# Mutations in a minibinder against a yeast single-stranded DNA-binding protein

A surface of β-strands that mixes exposed aromatic rings with polar side chains poses a double problem: a binder has to cover the greasy patches while giving partners to the polar groups it takes away from water. Here that surface belonged to a single-stranded DNA-binding protein from Saccharomycetales, and the binder was a helical design of 80 residues. All structures were computed models, and every outcome was a prediction drawn from them, not a measurement.

Target sequence: MFKQSIRSFSTTIKPQLAKMSLIGTIGSDLIKQTTSNGKDYLRYSIAVNSKNKGEQLTSWFNIACFNELQINFMTEYLGKGSKIFVEADVSNTNYEKSDGSKSTNLMLFQTNFEVLKYPKNESTEEAT

Starting binder: DNHMALLAQVPFAEPSSDEEMADAADVLFDFMDDVEELEREARRRGYSRRQYRRALRRILRRARRRMREVQEYYERKAAQ

Backbone model:
């Protein structure tokens, strides 16, 4: 067994961390969108249900995915009604509109997902 | 590391249309490409931590400016 000397200085270039993990139901059709430069991305909504003092509450989140493999899998096999686990990096930024008013934008950048429940199968068995 | 954590550092206004979203996504894709190129160059040339951070700040500043330009363009277009 050997030990390697570790530098005393931090090597972290990484920014601060804001992450979110969600379990929820996809609430929008998964339609791949393409930029003018031919890059594919996916933007979708997910509904997260919870109970607060016995009341059911639904929180909606918009998620952007730029990972080609994840986009291709999701658009081919998933859709509205799919239940997924998703991990995302979070941005909640302030910005100023041209009229001088201020607003915020919460963005979730998908880093990973797992399927918990596939959508109900709408049968098309007679495709021959 | 596919640079998703760095995307959160580029302020991103709520897009008003699919067209605005597409233009904003191009800014983000270009940002990811620029960071990836920086990481390759930093490994090849042995950048110090300070050199890497300085170059990254330049890339971030450019992406933030371009994103602001996208927002302003579509705000003007909507006012017509």
């Amino acid at each position: 067994m050997f030990k390697q000397s570790i530098r005393s200085f931090s090597t972290t270039i990484k920014p601060q961390l804001a992450k979110m993990s969600l379990i929820g139901t996809i609430g929008s059709d998964l339609i791949k969108q393409t930029t003018s430069n031919g890059k594919d991305y996916l933007r979708y909504s997910i509904a997260v249900n919870s109970k607060n003092k016995g009341e059911q509450l639904t929180s909606w989140f918009n998620i952007a995915c730029f990972n080609e493999l994840q986009i291709n899998f999701m658009t081919e096999y998933l859709g509205k009604g799919s239940k997924i686990f998703v991990e995302a990096d979070v941005s909640n930024t302030n910005y100023e509109k041209s009229d001088g008013s201020k607003s915020t934008n919460l963005m979730l950048f998908q880093t990973n997902f797992e399927v918990l429940k596939y959508p109900k199968n709408e049968s098309t068995e007679e495709a021959t | 590391d596919n640079h998703m954590a760095l995307l959160a550092q580029v302020p991103f206004a709520e897009p008003s249309s699919d067209e605005e979203m597409a233009d904003a996504a191009d800014v983000l894709f270009d940002f990811m490409d620029d960071v990836e190129e920086l990481e390759r160059e930093a490994r090849r040339r042995g950048y110090s931590r300070r050199q890497y951070r300085r170059a990254l700040r330049r890339i971030l500043r450019r992406a933030r400016r371009r994103m602001r330009e996208v927002q302003e363009y579509y705000e003007r277009k909507a006012a017509q």

The binder met the target mainly through its first two helices and the loop between them. Each mutant was made from, and compared with, the reference, meaning the best design up to that point.

## Methionine 21 to tyrosine and leucine 28 to alanine

In the binder's second helix, Met21 lay against target Tyr41 and Arg43, and Leu28 against target Phe66. The modelled interface improved, and this mutant became the reference.

Tyr21 kept both partners and also reached target Met107, while Ala28 only grazed Phe66. Binder Asp18 gained a salt bridge to target Arg43, and the backbone of binder Phe12 a hydrogen bond to target Thr93. The broad tyrosine ring may have covered the strands better, although neither mutation was tested alone.

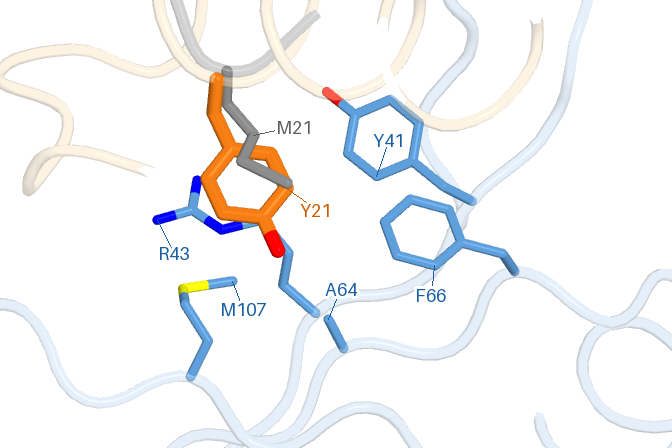
Methionine 21 (gray) to tyrosine (orange), with target Tyr41, Arg43, Phe66 and Met107 in blue. Dashes in these pictures mark polar contacts in a single prediction; the text goes by what most predictions agree on, which may be fewer bonds.

## Glutamine 71 to tyrosine

Gln71, in the third helix, touched target Tyr95 and hydrogen-bonded to the backbone of target Glu96. Predicted binding was weaker with tyrosine. The ring still met Tyr95 but made no hydrogen bond, so it probably added bulk without replacing what the amide had offered.

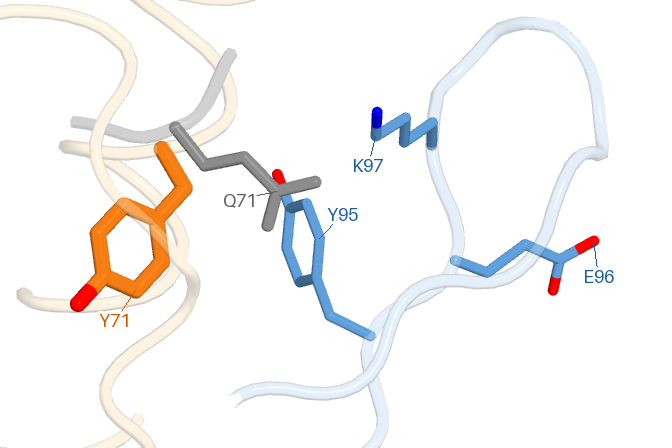
Glutamine 71 to tyrosine, beside target Tyr95, Glu96 and Lys97.

## Phenylalanine 12 to isoleucine and glutamine 71 to histidine

The loop residue Phe12 bonded through its backbone to target Thr93 and Asn105 and rested on target Met107 and Phe109, while Gln71 still held target Tyr95 and Glu96. The calculation favored the pair, and both mutations were carried forward.

Ile12 retained the backbone bonds and Phe109, and binder Met4 gained contact with target Asp89. His71 only brushed Tyr95, and binder Glu75 no longer leaned on target Lys97. The bond to Glu96 was evidently dispensable here. A β-branched residue may suit the loop, but the credit could not be divided.

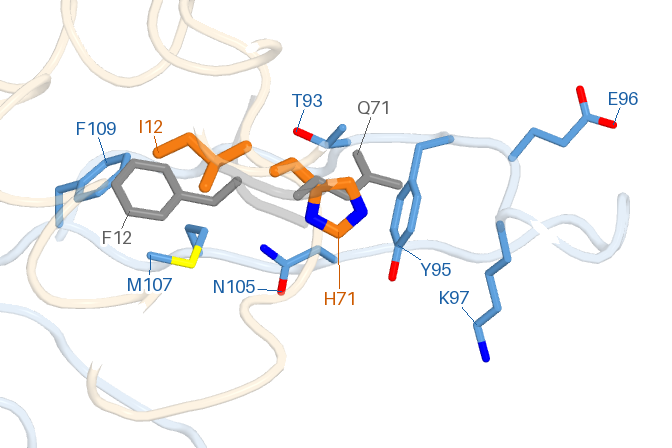
Phenylalanine 12 to isoleucine and glutamine 71 to histidine, with target Thr93, Tyr95, Glu96, Asn105, Met107 and Phe109.

## Isoleucine 12 to arginine and glutamate 14 to alanine

The Ile12 side chain sat on target Phe109, and its loop neighbor Glu14 on target Asn105. Together these mutations were expected to reduce affinity greatly.

Arg12 kept the backbone bonds but lay on target Met107, and Ala14 touched target Tyr95 and Asn105. Binder Ala13 gained a backbone bond to Asn105, while binder Met4 lost target Asp89. Placing a charge on a nonpolar patch was one plausible cost.

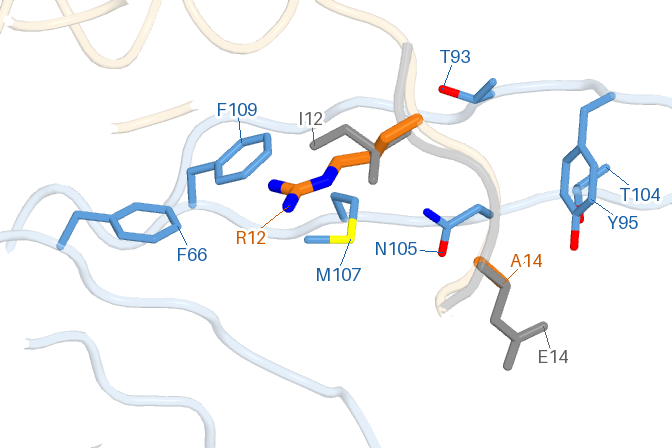
Isoleucine 12 to arginine and glutamate 14 to alanine, near target Thr93, Tyr95, Asn105, Met107 and Phe109.

## Proline 15 to alanine and phenylalanine 29 to aspartate

Pro15, in the loop, scarcely reached target Asn105, whereas Phe29, in the second helix, nestled among target Thr35, Lys39, Asp40, Tyr41 and Phe66. The mutant was strongly disfavored by the calculation, which found no reliable placement for it. Exchanging a well-packed ring for a small carboxylate near Asp40 seemed the likelier cause, though losing proline could also have loosened the loop.

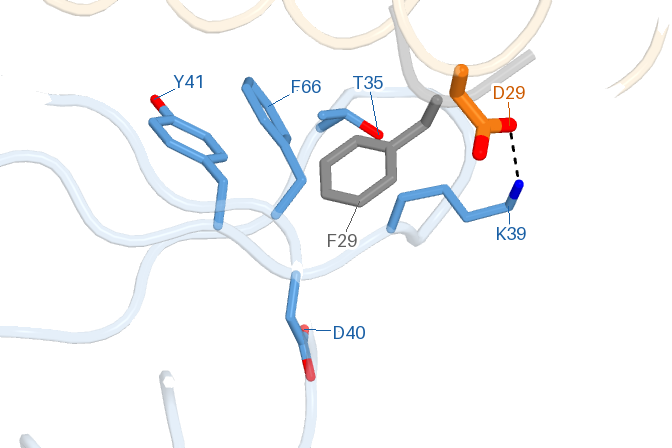
Phenylalanine 29 to aspartate, among target Thr35, Lys39, Asp40, Tyr41 and Phe66.

## Isoleucine 12 to tyrosine and aspartate 26 to glycine

Ile12 linked the loop to target Thr93, Asn105 and Phe109, and Asp26, in the second helix, hydrogen-bonded to target Thr35, Ser36 and Asn37. The modelled interface deteriorated sharply.

The binder shifted, and its Ala8 came away from target Ser91. Tyr12 held only the backbone bond to Asn105, and Gly26 made just faint contact with target Thr35 and Phe66. Glycine removes the carboxylate and tends to destabilize helices, which may explain part of the loss.

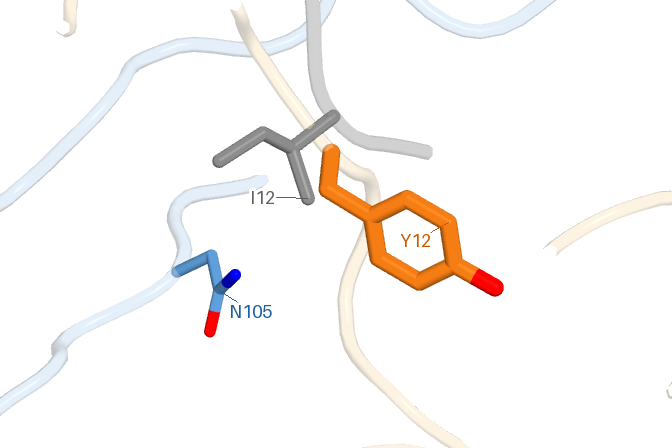
Isoleucine 12 to tyrosine near target Asn105, with the old binder laid onto the new pose.

## Glutamate 75 to threonine

From the third helix, Glu75 hydrogen-bonded to the backbone of target Ser98. Threonine gave weaker predicted binding. It made no lasting target contact, presumably being too short to span the gap. Binder Met4 also lost target Asp89, and a new backbone bond from binder Ala13 to target Asn105 did not compensate.

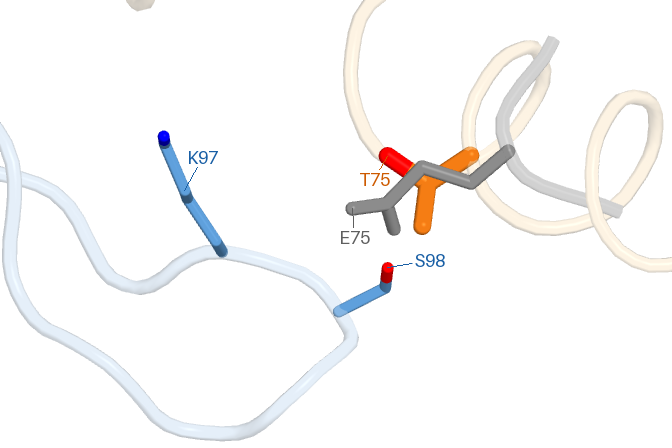
Glutamate 75 to threonine, beside target Lys97 and Ser98.

## Isoleucine 12 to leucine

This mutation merely moved a branch in the loop side chain that rested on target Phe109. Predicted binding was much weaker.

Leu12 preserved both backbone bonds but lay on target Met107 instead. Again binder Ala13 gained a bond to target Asn105 and binder Met4 lost target Asp89. These modest changes did not clearly explain so large an effect. Since the two residues are isomers, shape or backbone preference probably mattered more than hydrophobicity.

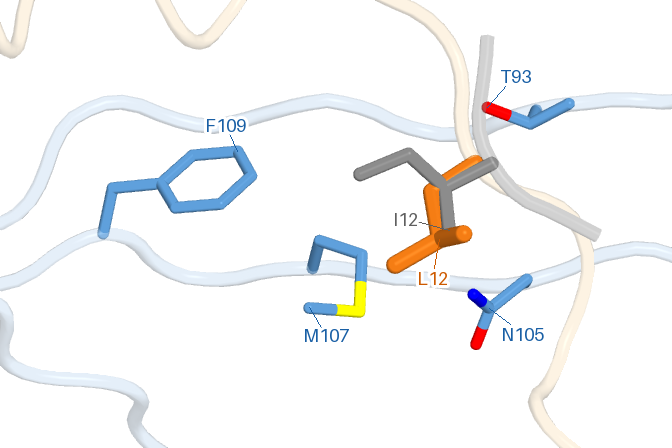
Isoleucine 12 to leucine, with target Thr93, Asn105, Met107 and Phe109.

## Alanine 25 to proline

Ala25 faced target Tyr41 from within the second helix. The calculation heavily disfavored proline and could not settle on a bound arrangement. Proline lacks the amide hydrogen that a helix needs, so it probably distorted the segment carrying binder Tyr21, Asp26 and Phe29.

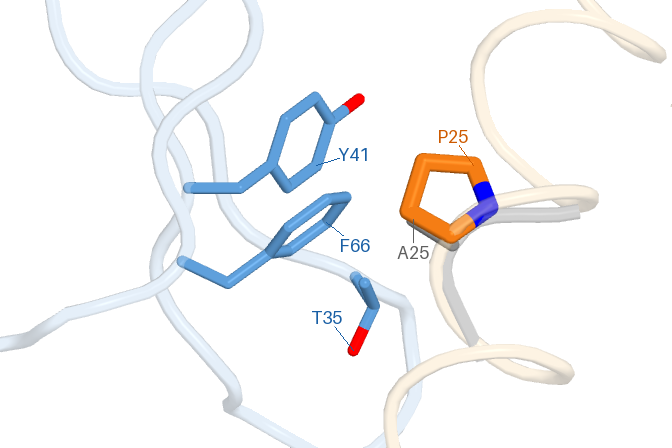
Alanine 25 to proline, laid onto the earlier design's pose, with target Thr35, Tyr41 and Phe66.

## Valine 35 to leucine

Binder Val35, further along the second helix, had no persistent contact with the target. Leucine was expected to enhance affinity and was kept in the new reference.

Leu35 had no steady target partner either. Elsewhere, binder Ile12 gained contact with target Met107, and binder Pro11 lost target Thr93. The contacts did not explain the gain; better internal packing or leucine's greater helix propensity might have been responsible.

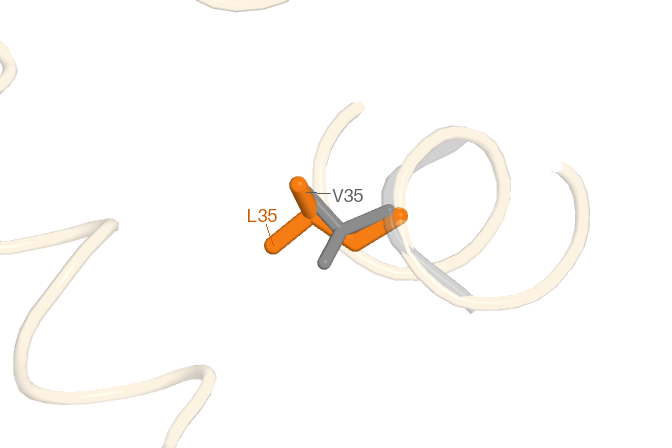
Valine 35 to leucine, with no target residue close enough to be drawn.

## Arginine 49 to tyrosine

Arg49, in the third helix, made no sustained target contact. Predicted binding was about the same with tyrosine, and the reference stood. The ring only skimmed target Thr12, probably too lightly to matter.

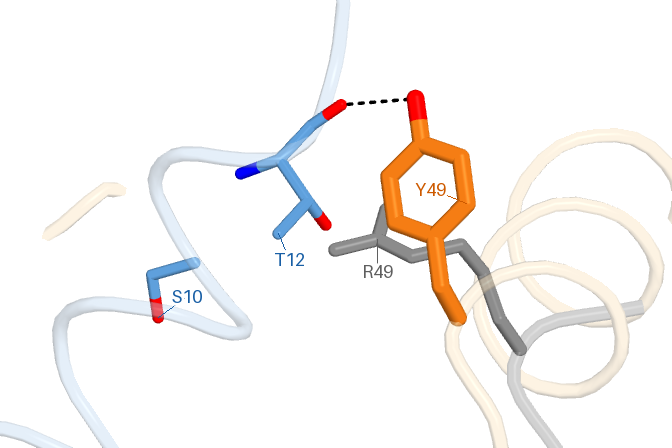
Arginine 49 to tyrosine, near target Ser10 and Thr12.

## Aspartate 26 to alanine and phenylalanine 29 to tyrosine

Asp26 bonded to target Thr35, Ser36 and Asn37, and one helical turn away Phe29 filled the site bordered by target Tyr41 and Phe66. With both replaced, the modelled interface deteriorated severely.

Ala26 touched Thr35 and Tyr41 without hydrogen bonds, and Tyr29 kept only target Lys39 and Phe66. The binder moved, gaining contacts along its second helix, but its Met4 lost target Phe66 and Thr111 and its Ala5 lost a backbone bond to target Asp89. Either the missing carboxylate or the added hydroxyl could have driven the shift.

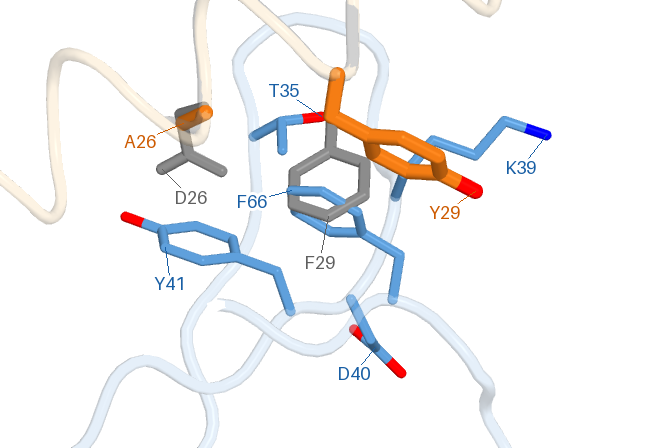
Aspartate 26 to alanine and phenylalanine 29 to tyrosine near target Thr35, Lys39, Tyr41 and Phe66, with the old binder laid onto the new pose.

## Alanine 25 to valine and glutamate 75 to glycine

Ala25 lay against target Tyr41, while Glu75 by now only grazed target Lys97 and Ser98. This combination was expected to reduce affinity.

Val25 reached target Thr35 and Phe66 as well as Tyr41, but binder Phe29 lost Thr35 and Tyr41, and binder Asp26 lost its bond to target Ser36. The larger side chain appeared to gain contacts at its neighbors' expense. Gly75, with no steady partner, may also have contributed.

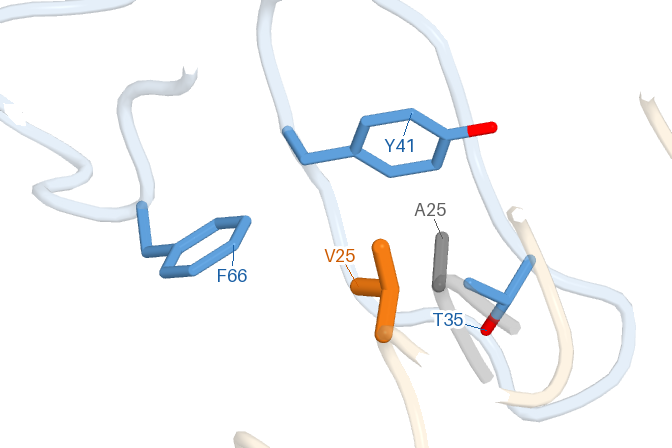
Alanine 25 to valine, against target Thr35, Tyr41 and Phe66.

## Alanine 8 to isoleucine and phenylalanine 29 to tryptophan

Ala8, in the first helix, sat against target Ser91 and Phe109, with a backbone bond to Ser91. Phe29 occupied its site between target Thr35 and Phe66. The calculation strongly disfavored this mutant and yielded no trustworthy complex. Both mutations added bulk at close contacts, so crowding at either was a reasonable guess.

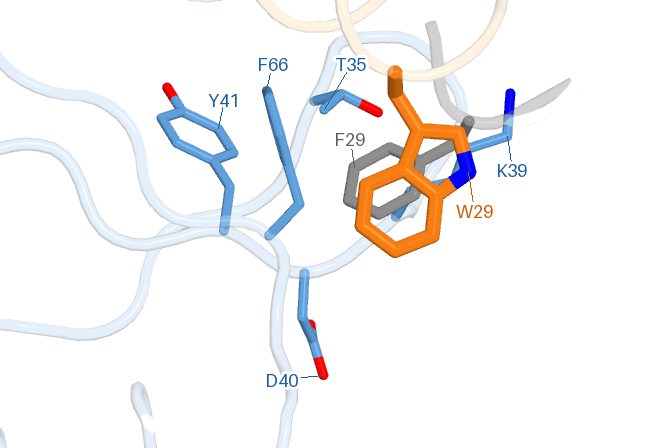
Phenylalanine 29 to tryptophan, among target Thr35, Lys39, Asp40, Tyr41 and Phe66.

## Isoleucine 12 to asparagine and tyrosine 21 to methionine

Ile12 and Tyr21 both touched target Met107, and Tyr21 also covered target Tyr41 and Arg43. Predicted binding became far weaker, and the binder's position was left uncertain. Methionine had been tolerated in the starting design, which cast suspicion on the polar asparagine, but the two may have jointly uncovered Met107.

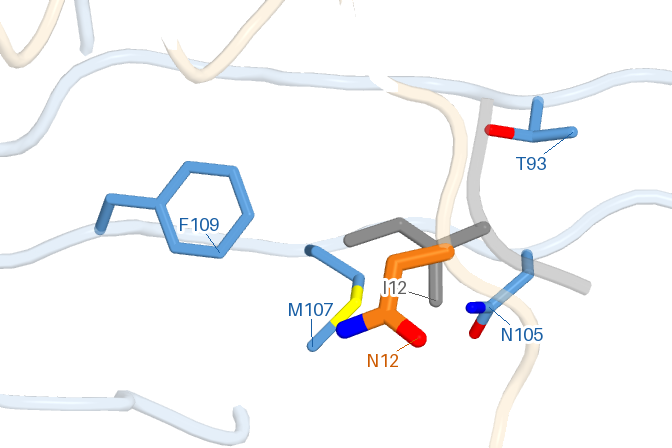
Isoleucine 12 to asparagine, laid onto the earlier design's pose, with target Thr93, Asn105, Met107 and Phe109.

## Arginine 49 to lysine

This mutation conserved the positive charge of Arg49, which lacked a regular target partner. The calculation was essentially indifferent, and arginine stayed. Lys49 made only glancing contact with target Ser10, consistent with a peripheral position.

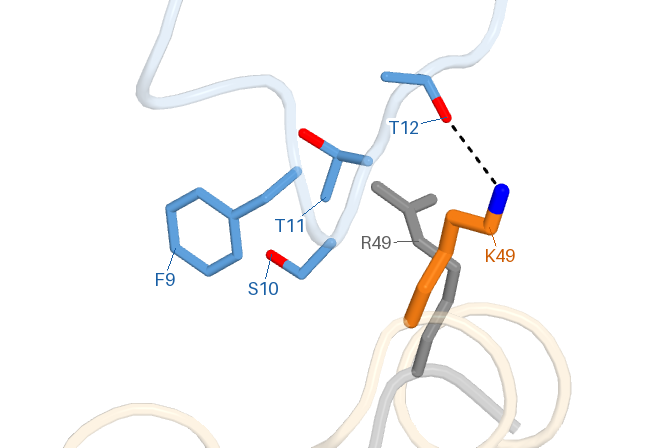
Arginine 49 to lysine, near target Phe9, Ser10, Thr11 and Thr12.

## Leucine 7 to tyrosine and alanine 8 to valine

In the first helix, Leu7 rested on target Phe66 and Phe109, and Ala8 on target Ser91 and Phe109. The pair was expected to reduce affinity drastically, and no dependable pose emerged. Both mutants that enlarged Ala8 ended this way, suggesting little room there, although each carried a second mutation.

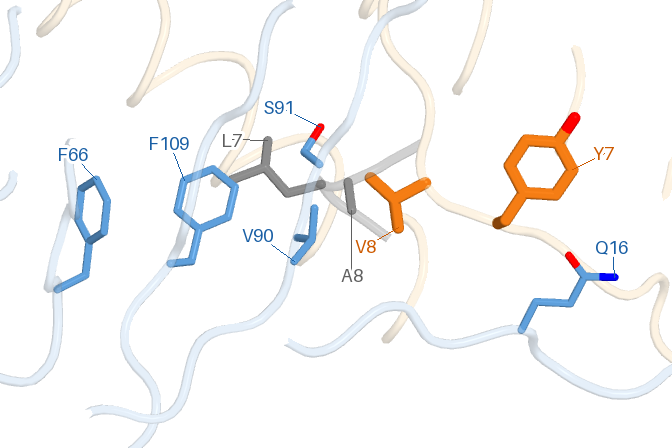
Leucine 7 to tyrosine and alanine 8 to valine, with target Phe66, Val90, Ser91 and Phe109.

## The resulting design

The best design combined phenylalanine 12 to isoleucine, methionine 21 to tyrosine, leucine 28 to alanine, valine 35 to leucine and glutamine 71 to histidine. Its predicted binding was far stronger than that of the start, and its interface was modelled with confidence.

Final binder: DNHMALLAQVPIAEPSSDEEYADAADVAFDFMDDLEELEREARRRGYSRRQYRRALRRILRRARRRMREVHEYYERKAAQ

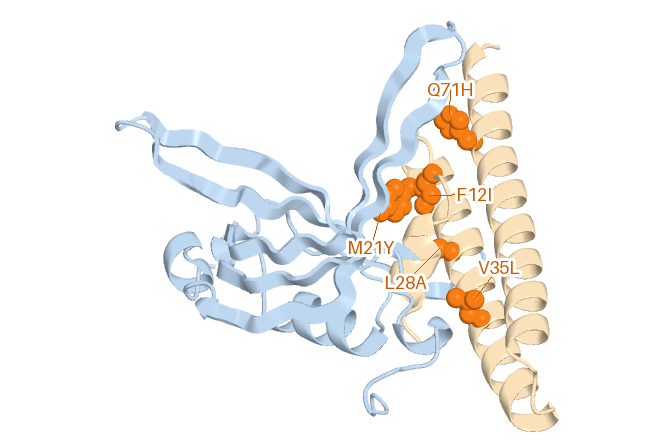
The whole final complex, with the target pale blue, the binder pale orange and side chains that differ from the start as orange spheres.

## What the target asked of a binder

The predictions favored nonpolar cover for target Tyr41, Phe66, Met107 and Phe109, supplied by binder Met4, Leu7, Ile12, Tyr21, Phe29 and Met32. Around these lay the polar links: binder Asp26 to target Thr35, Ser36 and Asn37, binder Asp18 to target Arg43, and backbone bonds from binder Ala5, Ala8 and Ile12 to the target's strands. Isoleucine was much preferred to leucine at binder position 12, and leucine to valine at 35, away from the interface, while position 49 tolerated both substitutions tried.

The calculation disfavored proline at binder position 25, tyrosine at 71 and threonine at 75. On the less certain evidence of paired mutations, it also favored keeping alanine at 8 and 25, aspartate at 26 and phenylalanine at 29, and avoiding polar or charged side chains at 12.